A binder for the ribosomal subunit interface protein of Mycoplasmatota faced a surface of mixed chemistry. Aliphatic and aromatic side chains lay among charged groups and exposed backbone, on a site assembled from helices, strands and loops. Covering such a surface displaces water, and polar groups that lose their water generally need new partners. The candidate here was a minibinder of 90 residues.

Target sequence: MNFTIRWKDCKKSDAIANHLQNKMDNFQDFHFVEDDGKVEIVYYAKQNKYTCRMNVHVKTKGIIRAEANAYDVITSINDCANKITDQLRRVKTQFKDR

Starting binder sequence: MSEREREAERELRRRLRRILEDYERGVSLEEVGRRVREAFEEALRRVGMSKEELPENADEDRDLILNIIAFVEGSIPVPGLIAALRRGLQ

The two are predicted to dock like this:
């Protein structure tokens, strides 16, 4: 999948970007997921906390969004990706019911 | 994954657990960061891998290793590294 990453209050990391690439690619296991997405990684220094936000484009449904917070960045990404996957499963069920 | 890689991963895990224990007994954030970096670099040397290659071959500690690499790359500070150690070494 082609996607952009916005880094807010944290430095770019190739390790994080590669991990995001794997997560975003896995969403395309759902055939209705388009080849365009957005990710935001935010660090909140006072709380020592990360927020991951993801936008994924779905044919005929528009944009699916998720957000997750965690004390470590990789967990925030994993939890956010799981929330997107849960939404994609619901979309898949709706298509089958049609 | 080779037995040498499994042994290095187990040794890295043991060293990281000790570092976390020392932090909880009062070792400074700066010293934690230095010790984690040293332990990770030694693990890379023992298996002859780059930091980019190691997560692809990790079996049990992939997410922990990714957090350590992000720390080494400057994306996360030591408090975030400690959170990753606490989660990954349970």
């Amino acid at each position: 999948m082609n996607f952009t990453i916005r880094w807010k209050d944290c430095k770019k990391s190739d390790a994080i970007a590669n991990h995001l690439q794997n997560k975003m690619d896995n969403f395309q296991d759902f055939h209705f997921v388009e080849d365009d997405g957005k990710v935001e990684i935010v660090y909140y220094a006072k709380q020592n906390k990360y927020t991951c936000r993801m936008n994924v484009h779905v044919k005929t449904k528009g944009i699916i969004r998720a957000e997750a917070n965690a004390y470590d960045v990789i967990t925030s990404i994993n939890d956010c990706a799981n929330k997107i996957t849960d939404q994609l499963r619901r979309v898949k069920t709706q298509f089958k019911d049609r | 994954m080779s037995e040498r890689e499994r042994e290095a991963e187990r040794e890295l895990r043991r060293r990281l657990r000790r570092i976390l224990e020392d932090y909880e007994r009062g070792v400074s954030l700066e010293e934690v960061g230095r010790r984690v970096r040293e332990a990770f670099e030694e693990a890379l040397r023992r298996v002859g891998m780059s930091k980019e290659e190691l997560p692809e071959n990790a079996d049990e500690d992939r997410d922990l290793i990714l957090n350590i690499i992000a720390f080494v790359e400057g994306s996360i500070p030591v408090p975030g590294l400690i959170a990753a150690l606490r989660r990954g070494l349970q």

All structures were computed, and every binding outcome was a prediction drawn from a modeled interface, not a measurement.

In the starting model, the binder met the target with its fourth helix, its fifth helix and the loop between them. Each step introduced one mutation into the working design, meaning the best binder so far, and the mutation was carried forward only if predicted binding improved.

The first step, S75N, changed a loop serine that hydrogen-bonded to the backbone of target K11. The binder bearing it was predicted to underperform the working design. Asparagine kept that bond, lay against target S13 and I16, and bonded through its backbone to target Y50. These added contacts did not explain the decline, although stripping water from the amide may have carried a cost.

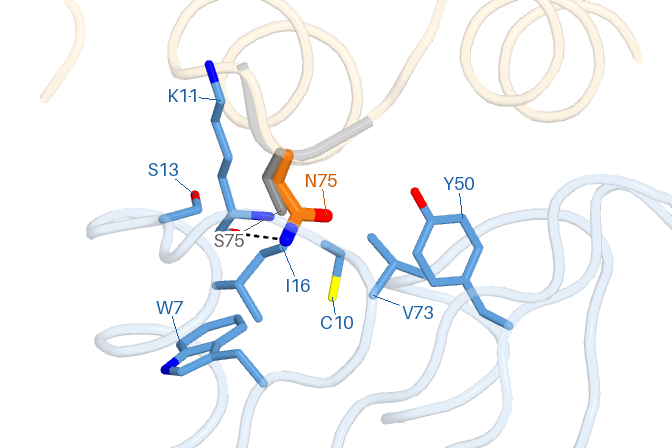
S75N, with the old side chain in gray, the new one in orange, and target residues including K11, S13, I16 and Y50 in blue. Here and below, any dashes link polar atoms that lie close in one sampled model; the text goes by what most predictions agree on, which may be fewer bonds.

E73L replaced a fourth-helix glutamate that hydrogen-bonded to target S13 and the backbone of D14 and A15, while resting against the similarly charged D14. The variant showed greatly reduced predicted binding, and no reliable bound arrangement emerged. Backbone NH groups at the start of a helix are good partners for a carboxylate, and leucine presumably left those of the target unsatisfied.

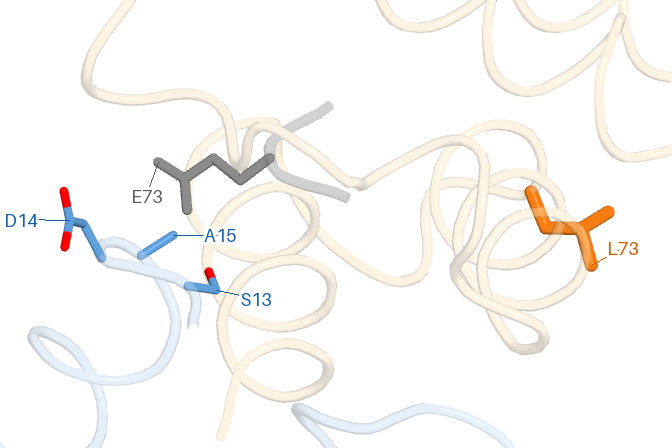
E73L laid onto the earlier design's pose, beside target S13, D14 and A15.

R62P removed a fourth-helix arginine that hydrogen-bonded to target H19. This variant was expected to bind far less tightly than the working design, and it could not be placed on the target with confidence. Proline cannot make the arginine's bond and also lacks the backbone NH that sustains a helix, so either loss could have been responsible.

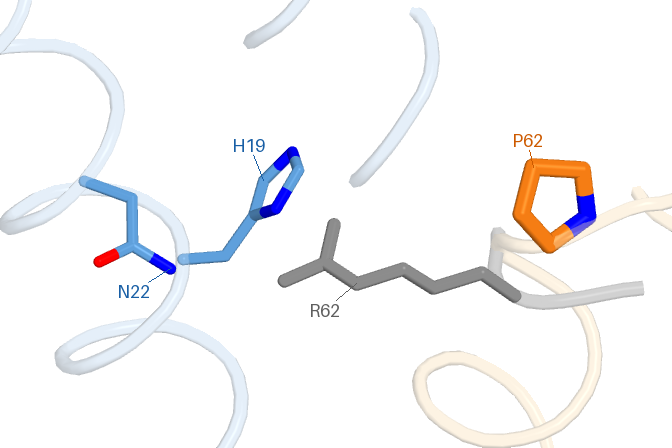
R62P with target H19 and N22.

The binder was next altered by I76T, at a loop residue nestled against target Y50 and V73. Its predicted grip stayed about as it was. Threonine hydrogen-bonded to Y50, while binder R87 gained a salt bridge with target D72 and binder E73 ceased to rest on target D14. The polar gains may have offset the lost nonpolar contact.

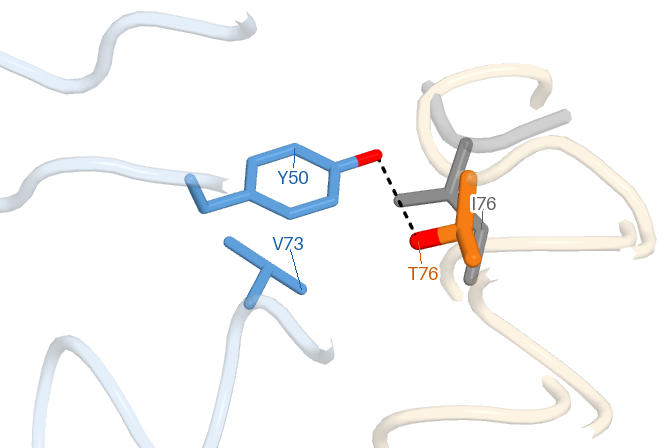
I76T with target Y50 and V73.

P79N changed a fifth-helix proline whose backbone hydrogen-bonded to target N48. Introduced into this binder, it was a setback for predicted binding. The bond survived and binder S75 gained one to the backbone of target K12, but binder E73 and R87 lost their packing against target D14 and T75, respectively. The rigid proline ring had perhaps helped to set the angle between loop and helix.

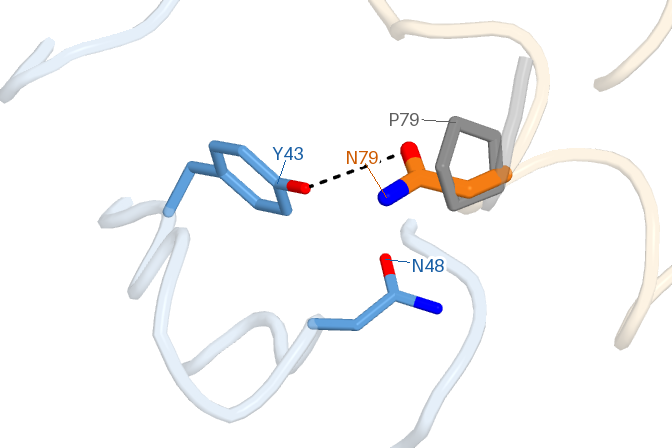
P79N with target Y43 and N48.

E73S returned to the glutamate that engaged target S13, D14 and A15. In the prediction, the binder bearing serine fell far short of the working design, and its position on the target was uncertain. Since both leucine and a short hydroxyl side chain fared badly, the site probably called for glutamate's reach and charge, despite the nearby acid of target D14.

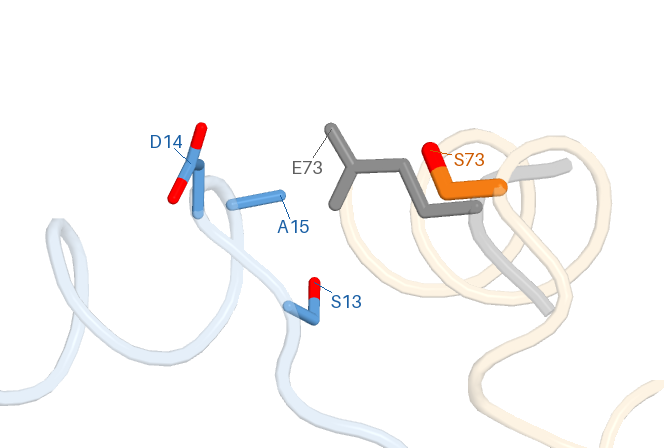
E73S with target S13, D14 and A15.

R87W exchanged a fifth-helix arginine that both touched and hydrogen-bonded to target T75. The variant showed essentially unchanged binding in the model. Tryptophan only grazed target D72, which suggested that the arginine's contacts had contributed little, as is common where water competes for a hydrogen bond.

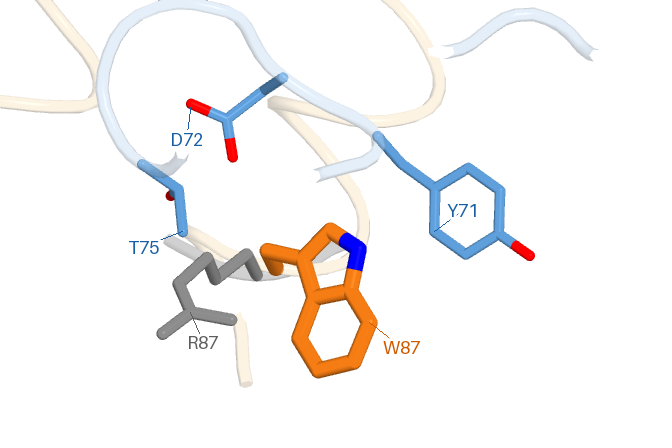
R87W with target Y71, D72 and T75.

G80S added a side chain to a fifth-helix glycine whose backbone hydrogen-bonded to target N48. The variant was expected to bind more tightly, and it became the working design. Serine retained that bond and added one to the backbone of target Y71. Binder S75 switched its bond from the backbone of target K11 to that of K12, while binder E73 and I76 eased away from target D14 and V73. The small hydroxyl may have supplied a useful link, and serine may also have steadied the helix relative to glycine.

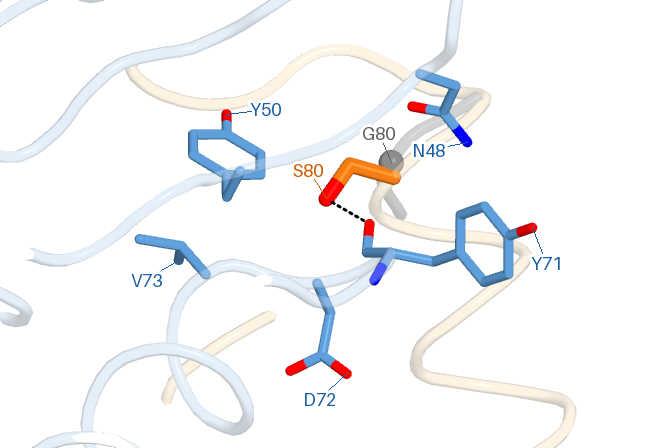
G80S with target N48, Y50, Y71, D72 and V73.

S80Y then altered that same serine, which bridged target N48 and Y71. The binder's predicted grip was loosened severely, and the model gave no trustworthy complex. Tyrosine also carries a hydroxyl, but at the far end of a ring that probably could not fit where the two backbones approached so closely.

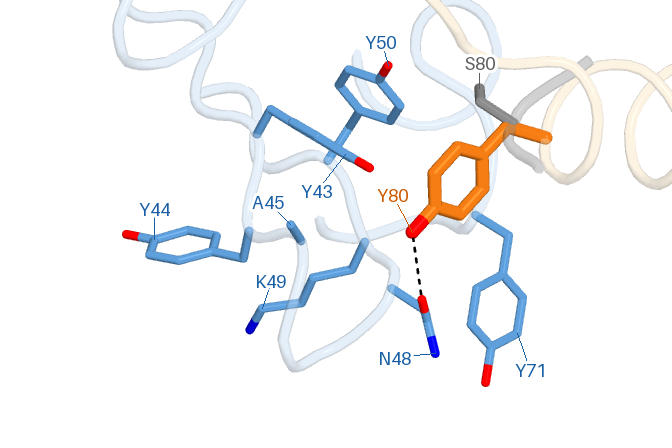
S80Y among target residues including Y43, N48, Y50 and Y71.

L66S shortened a fourth-helix leucine that lay against target H19 and I74. It was a large setback for computed binding. Serine still touched I74 but no longer reached H19. Leucine had likely served as a nonpolar bridge between these helical target residues, covering surface that a small polar group left open to water.

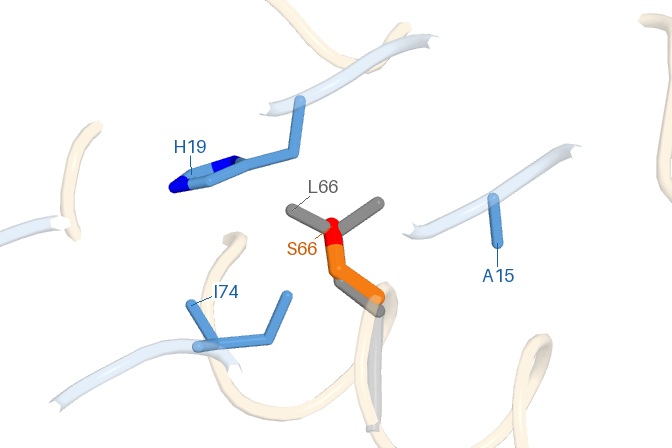
L66S with target A15, H19 and I74.

E9Y fell in the binder's first helix, where the glutamate had no persistent contact with the target. The binder bearing it was predicted to outperform the working design, and the mutation was kept alongside G80S. Tyrosine made no lasting contact either, although the bond from binder R62 to target H19, seen at the start, reappeared. An indirect effect on the binder's fold was possible, but the contacts did not establish a cause.

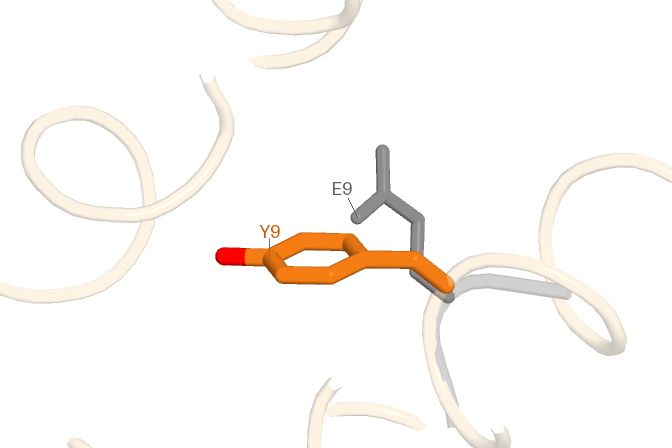
E9Y, with no target residue close enough to be drawn.

S75E revisited the loop serine, which by then touched target S13 and bonded to the backbone of K12. The variant showed about the same predicted binding. Glutamate lay against both residues and hydrogen-bonded to S13, but binder E73 lost its own bond to S13, and binder I69 and A70 lost their packing on target A15 and I16. One set of contacts had apparently been traded for another of similar worth.

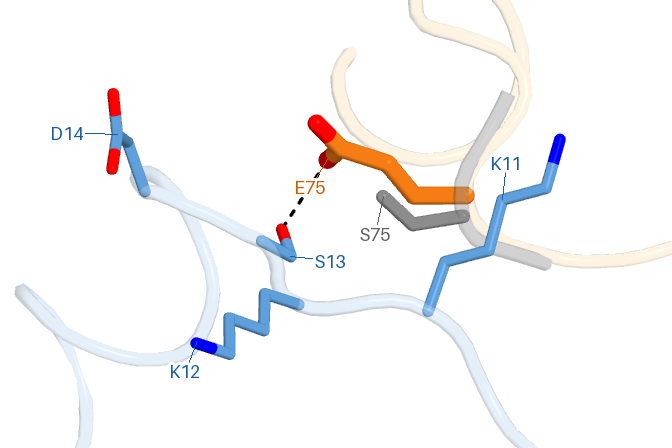
S75E with target K11, K12, S13 and D14.

I69L moved the branch point of a fourth-helix side chain that rested on target A15. The variant was expected to bind about as well as the working design. Leucine still covered A15, while binder E73 gained contacts with target S13 and D14 and binder S75 lost its bond to target K12. The alanine's methyl group seemed to suit either isomer.

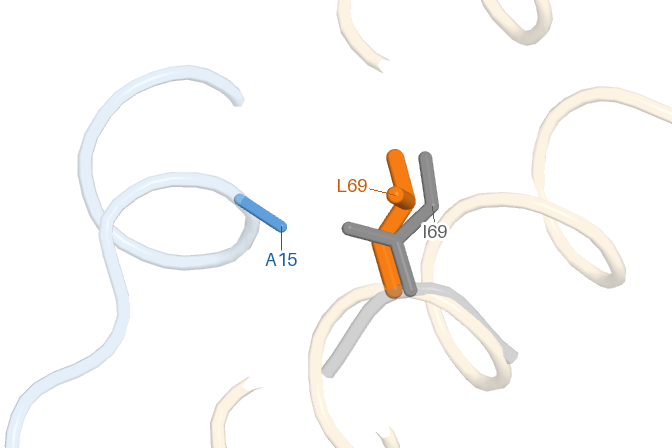
I69L with target A15.

The binder was altered by A83I, where a fifth-helix alanine sat against target Y71. Its modeled grip was thereby loosened. Isoleucine still met Y71, and binder E73 gained bonds to the backbone of target D14 and A15. However, binder P79 lost its bond to target N48, and binder S75 lost hold of target K12 and S13. The bulkier, branched side chain may have nudged the helix and its adjoining loop out of place.

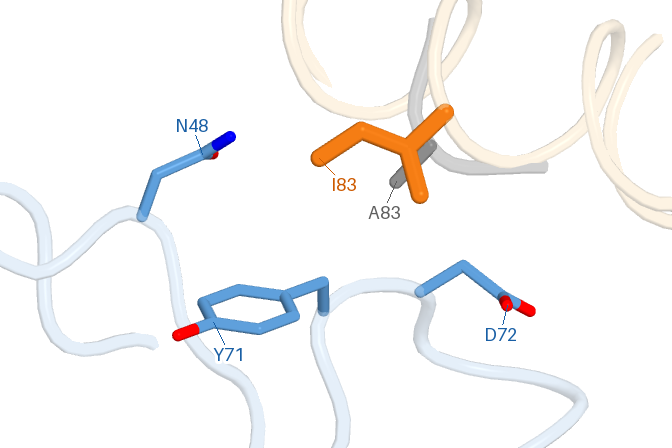
A83I with target N48, Y71 and D72.

S80G restored glycine in place of the serine bonded to target N48 and Y71. Introduced into a binder that now carried E9Y, it was a setback for predicted binding. Glycine only brushed target N48, Y71 and D72. Binder S75 shifted back to target K11, and binder E73 gained bonds to the backbone of target D14 and A15. The reversal supported the inference that serine itself was useful here.

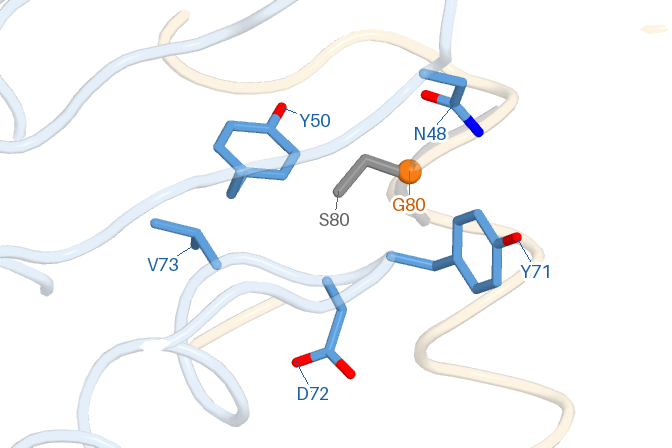
S80G with target N48, Y50, Y71, D72 and V73.

N67H replaced a fourth-helix asparagine that hydrogen-bonded to target D72 and fitted against D72 and I74. The binder bearing histidine was predicted to underperform the working design by a wide margin. Histidine kept these interactions and added a bond to the backbone of I74, so the contacts offered no explanation. Accommodating the larger ring may have cost more than its bonds repaid.

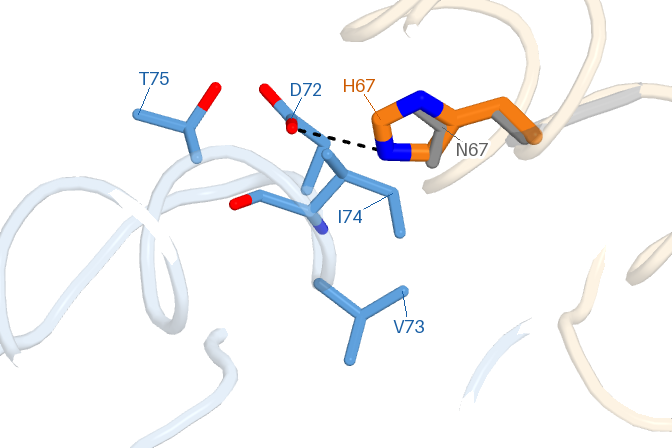
N67H with target D72, V73, I74 and T75.

D63W changed a fourth-helix aspartate that touched target I74 and hydrogen-bonded to N78. The variant showed reduced binding in the prediction. Tryptophan lay against both residues but lacked the bond to N78, and neighboring binder R62 lost its bond to target H19. A larger nonpolar surface was apparently a poor exchange for these polar links.

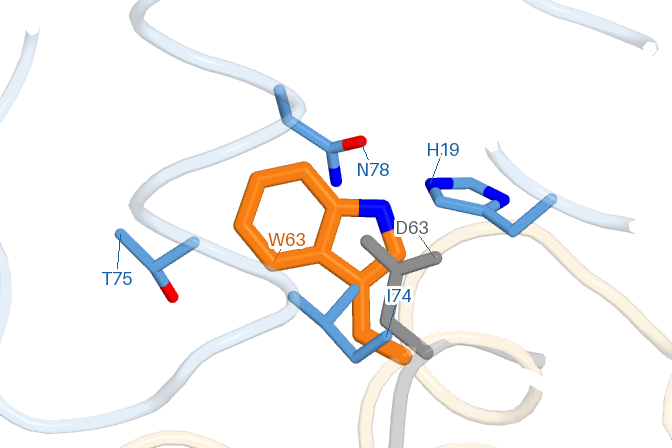
D63W with target H19, I74, T75 and N78.

I76W enlarged the loop isoleucine, by then in only light contact with target I16, Y50 and V73. The variant was expected to bind much less tightly than the working design. Tryptophan pressed against all of these and target C10, but binder P79 and S80 both lost their backbone bonds to target N48, and binder S75 left target S13. Given that threonine had been tolerated, the indole had probably wedged the adjoining segment away from the target.

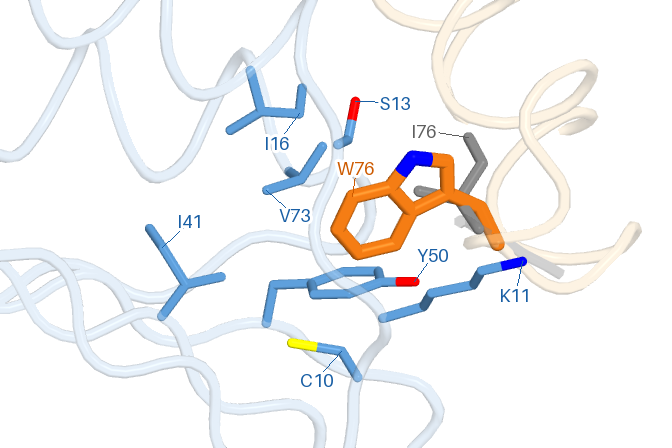
I76W among target residues including C10, I16, Y50 and V73.

L54F altered the binder's third helix, at a leucine with no sustained target contact. The predicted grip was tightened, and the mutation joined the working design. Phenylalanine likewise made no steady contact, yet binder E73 regained its bonds to the backbone of target D14 and A15, and binder S75 moved from target K12 to K11. Altered packing within the binder may have helped, but similar shifts had accompanied less favorable variants, so the cause remained open.

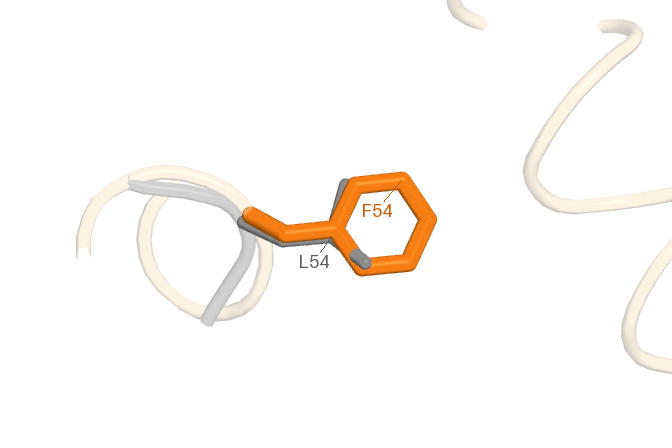
L54F, with no target residue near enough to be shown.

The best design overall carried E9Y/L54F/G80S. It was predicted to bind far better than the starting binder, and its interface was modeled with confidence.

Final binder sequence: MSEREREAYRELRRRLRRILEDYERGVSLEEVGRRVREAFEEALRRVGMSKEEFPENADEDRDLILNIIAFVEGSIPVPSLIAALRRGLQ

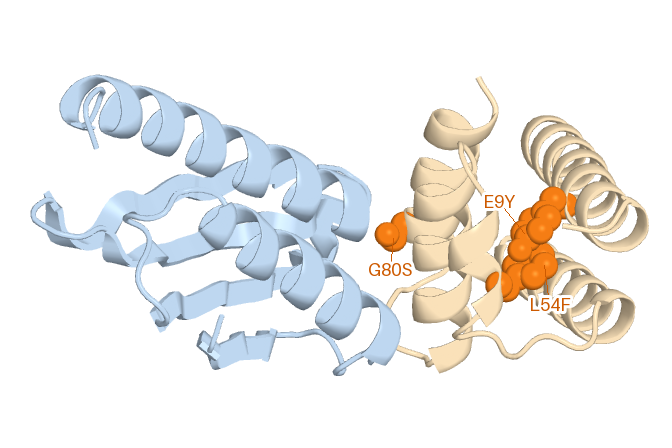
The final complex, with the target in pale blue, the binder in pale orange and the side chains of E9Y/L54F/G80S as orange spheres.

Taken together, the predictions favored a binder anchored by its fourth helix. They preferred glutamate at binder position 73 to meet target S13 and the backbone of D14 and A15, and leucine at 66 to span target H19 and I74. Compact polar residues suited binder positions 67 and 63, with asparagine facing target D72 and aspartate facing target N78. In the fifth helix they favored proline at 79 and serine at 80, both bonded through their backbones to target N48, and a small alanine at 83 against target Y71. Serine's additional bond to Y71 did not persist in the final model. Away from the interface, aromatic residues at binder positions 9 and 54 were favored for reasons that stayed uncertain.

The predictions allowed some latitude, accepting leucine at binder position 69, glutamate at 75, threonine at 76 and tryptophan at 87. They disfavored proline at 62, asparagine at 75 or 79, the loss of binder L66 or E73, and the bulkier side chains tried at 63, 67, 76, 80 and 83. In these models, side chains sized to preserve the existing hydrogen bonds generally served better than those that simply touched more of the target.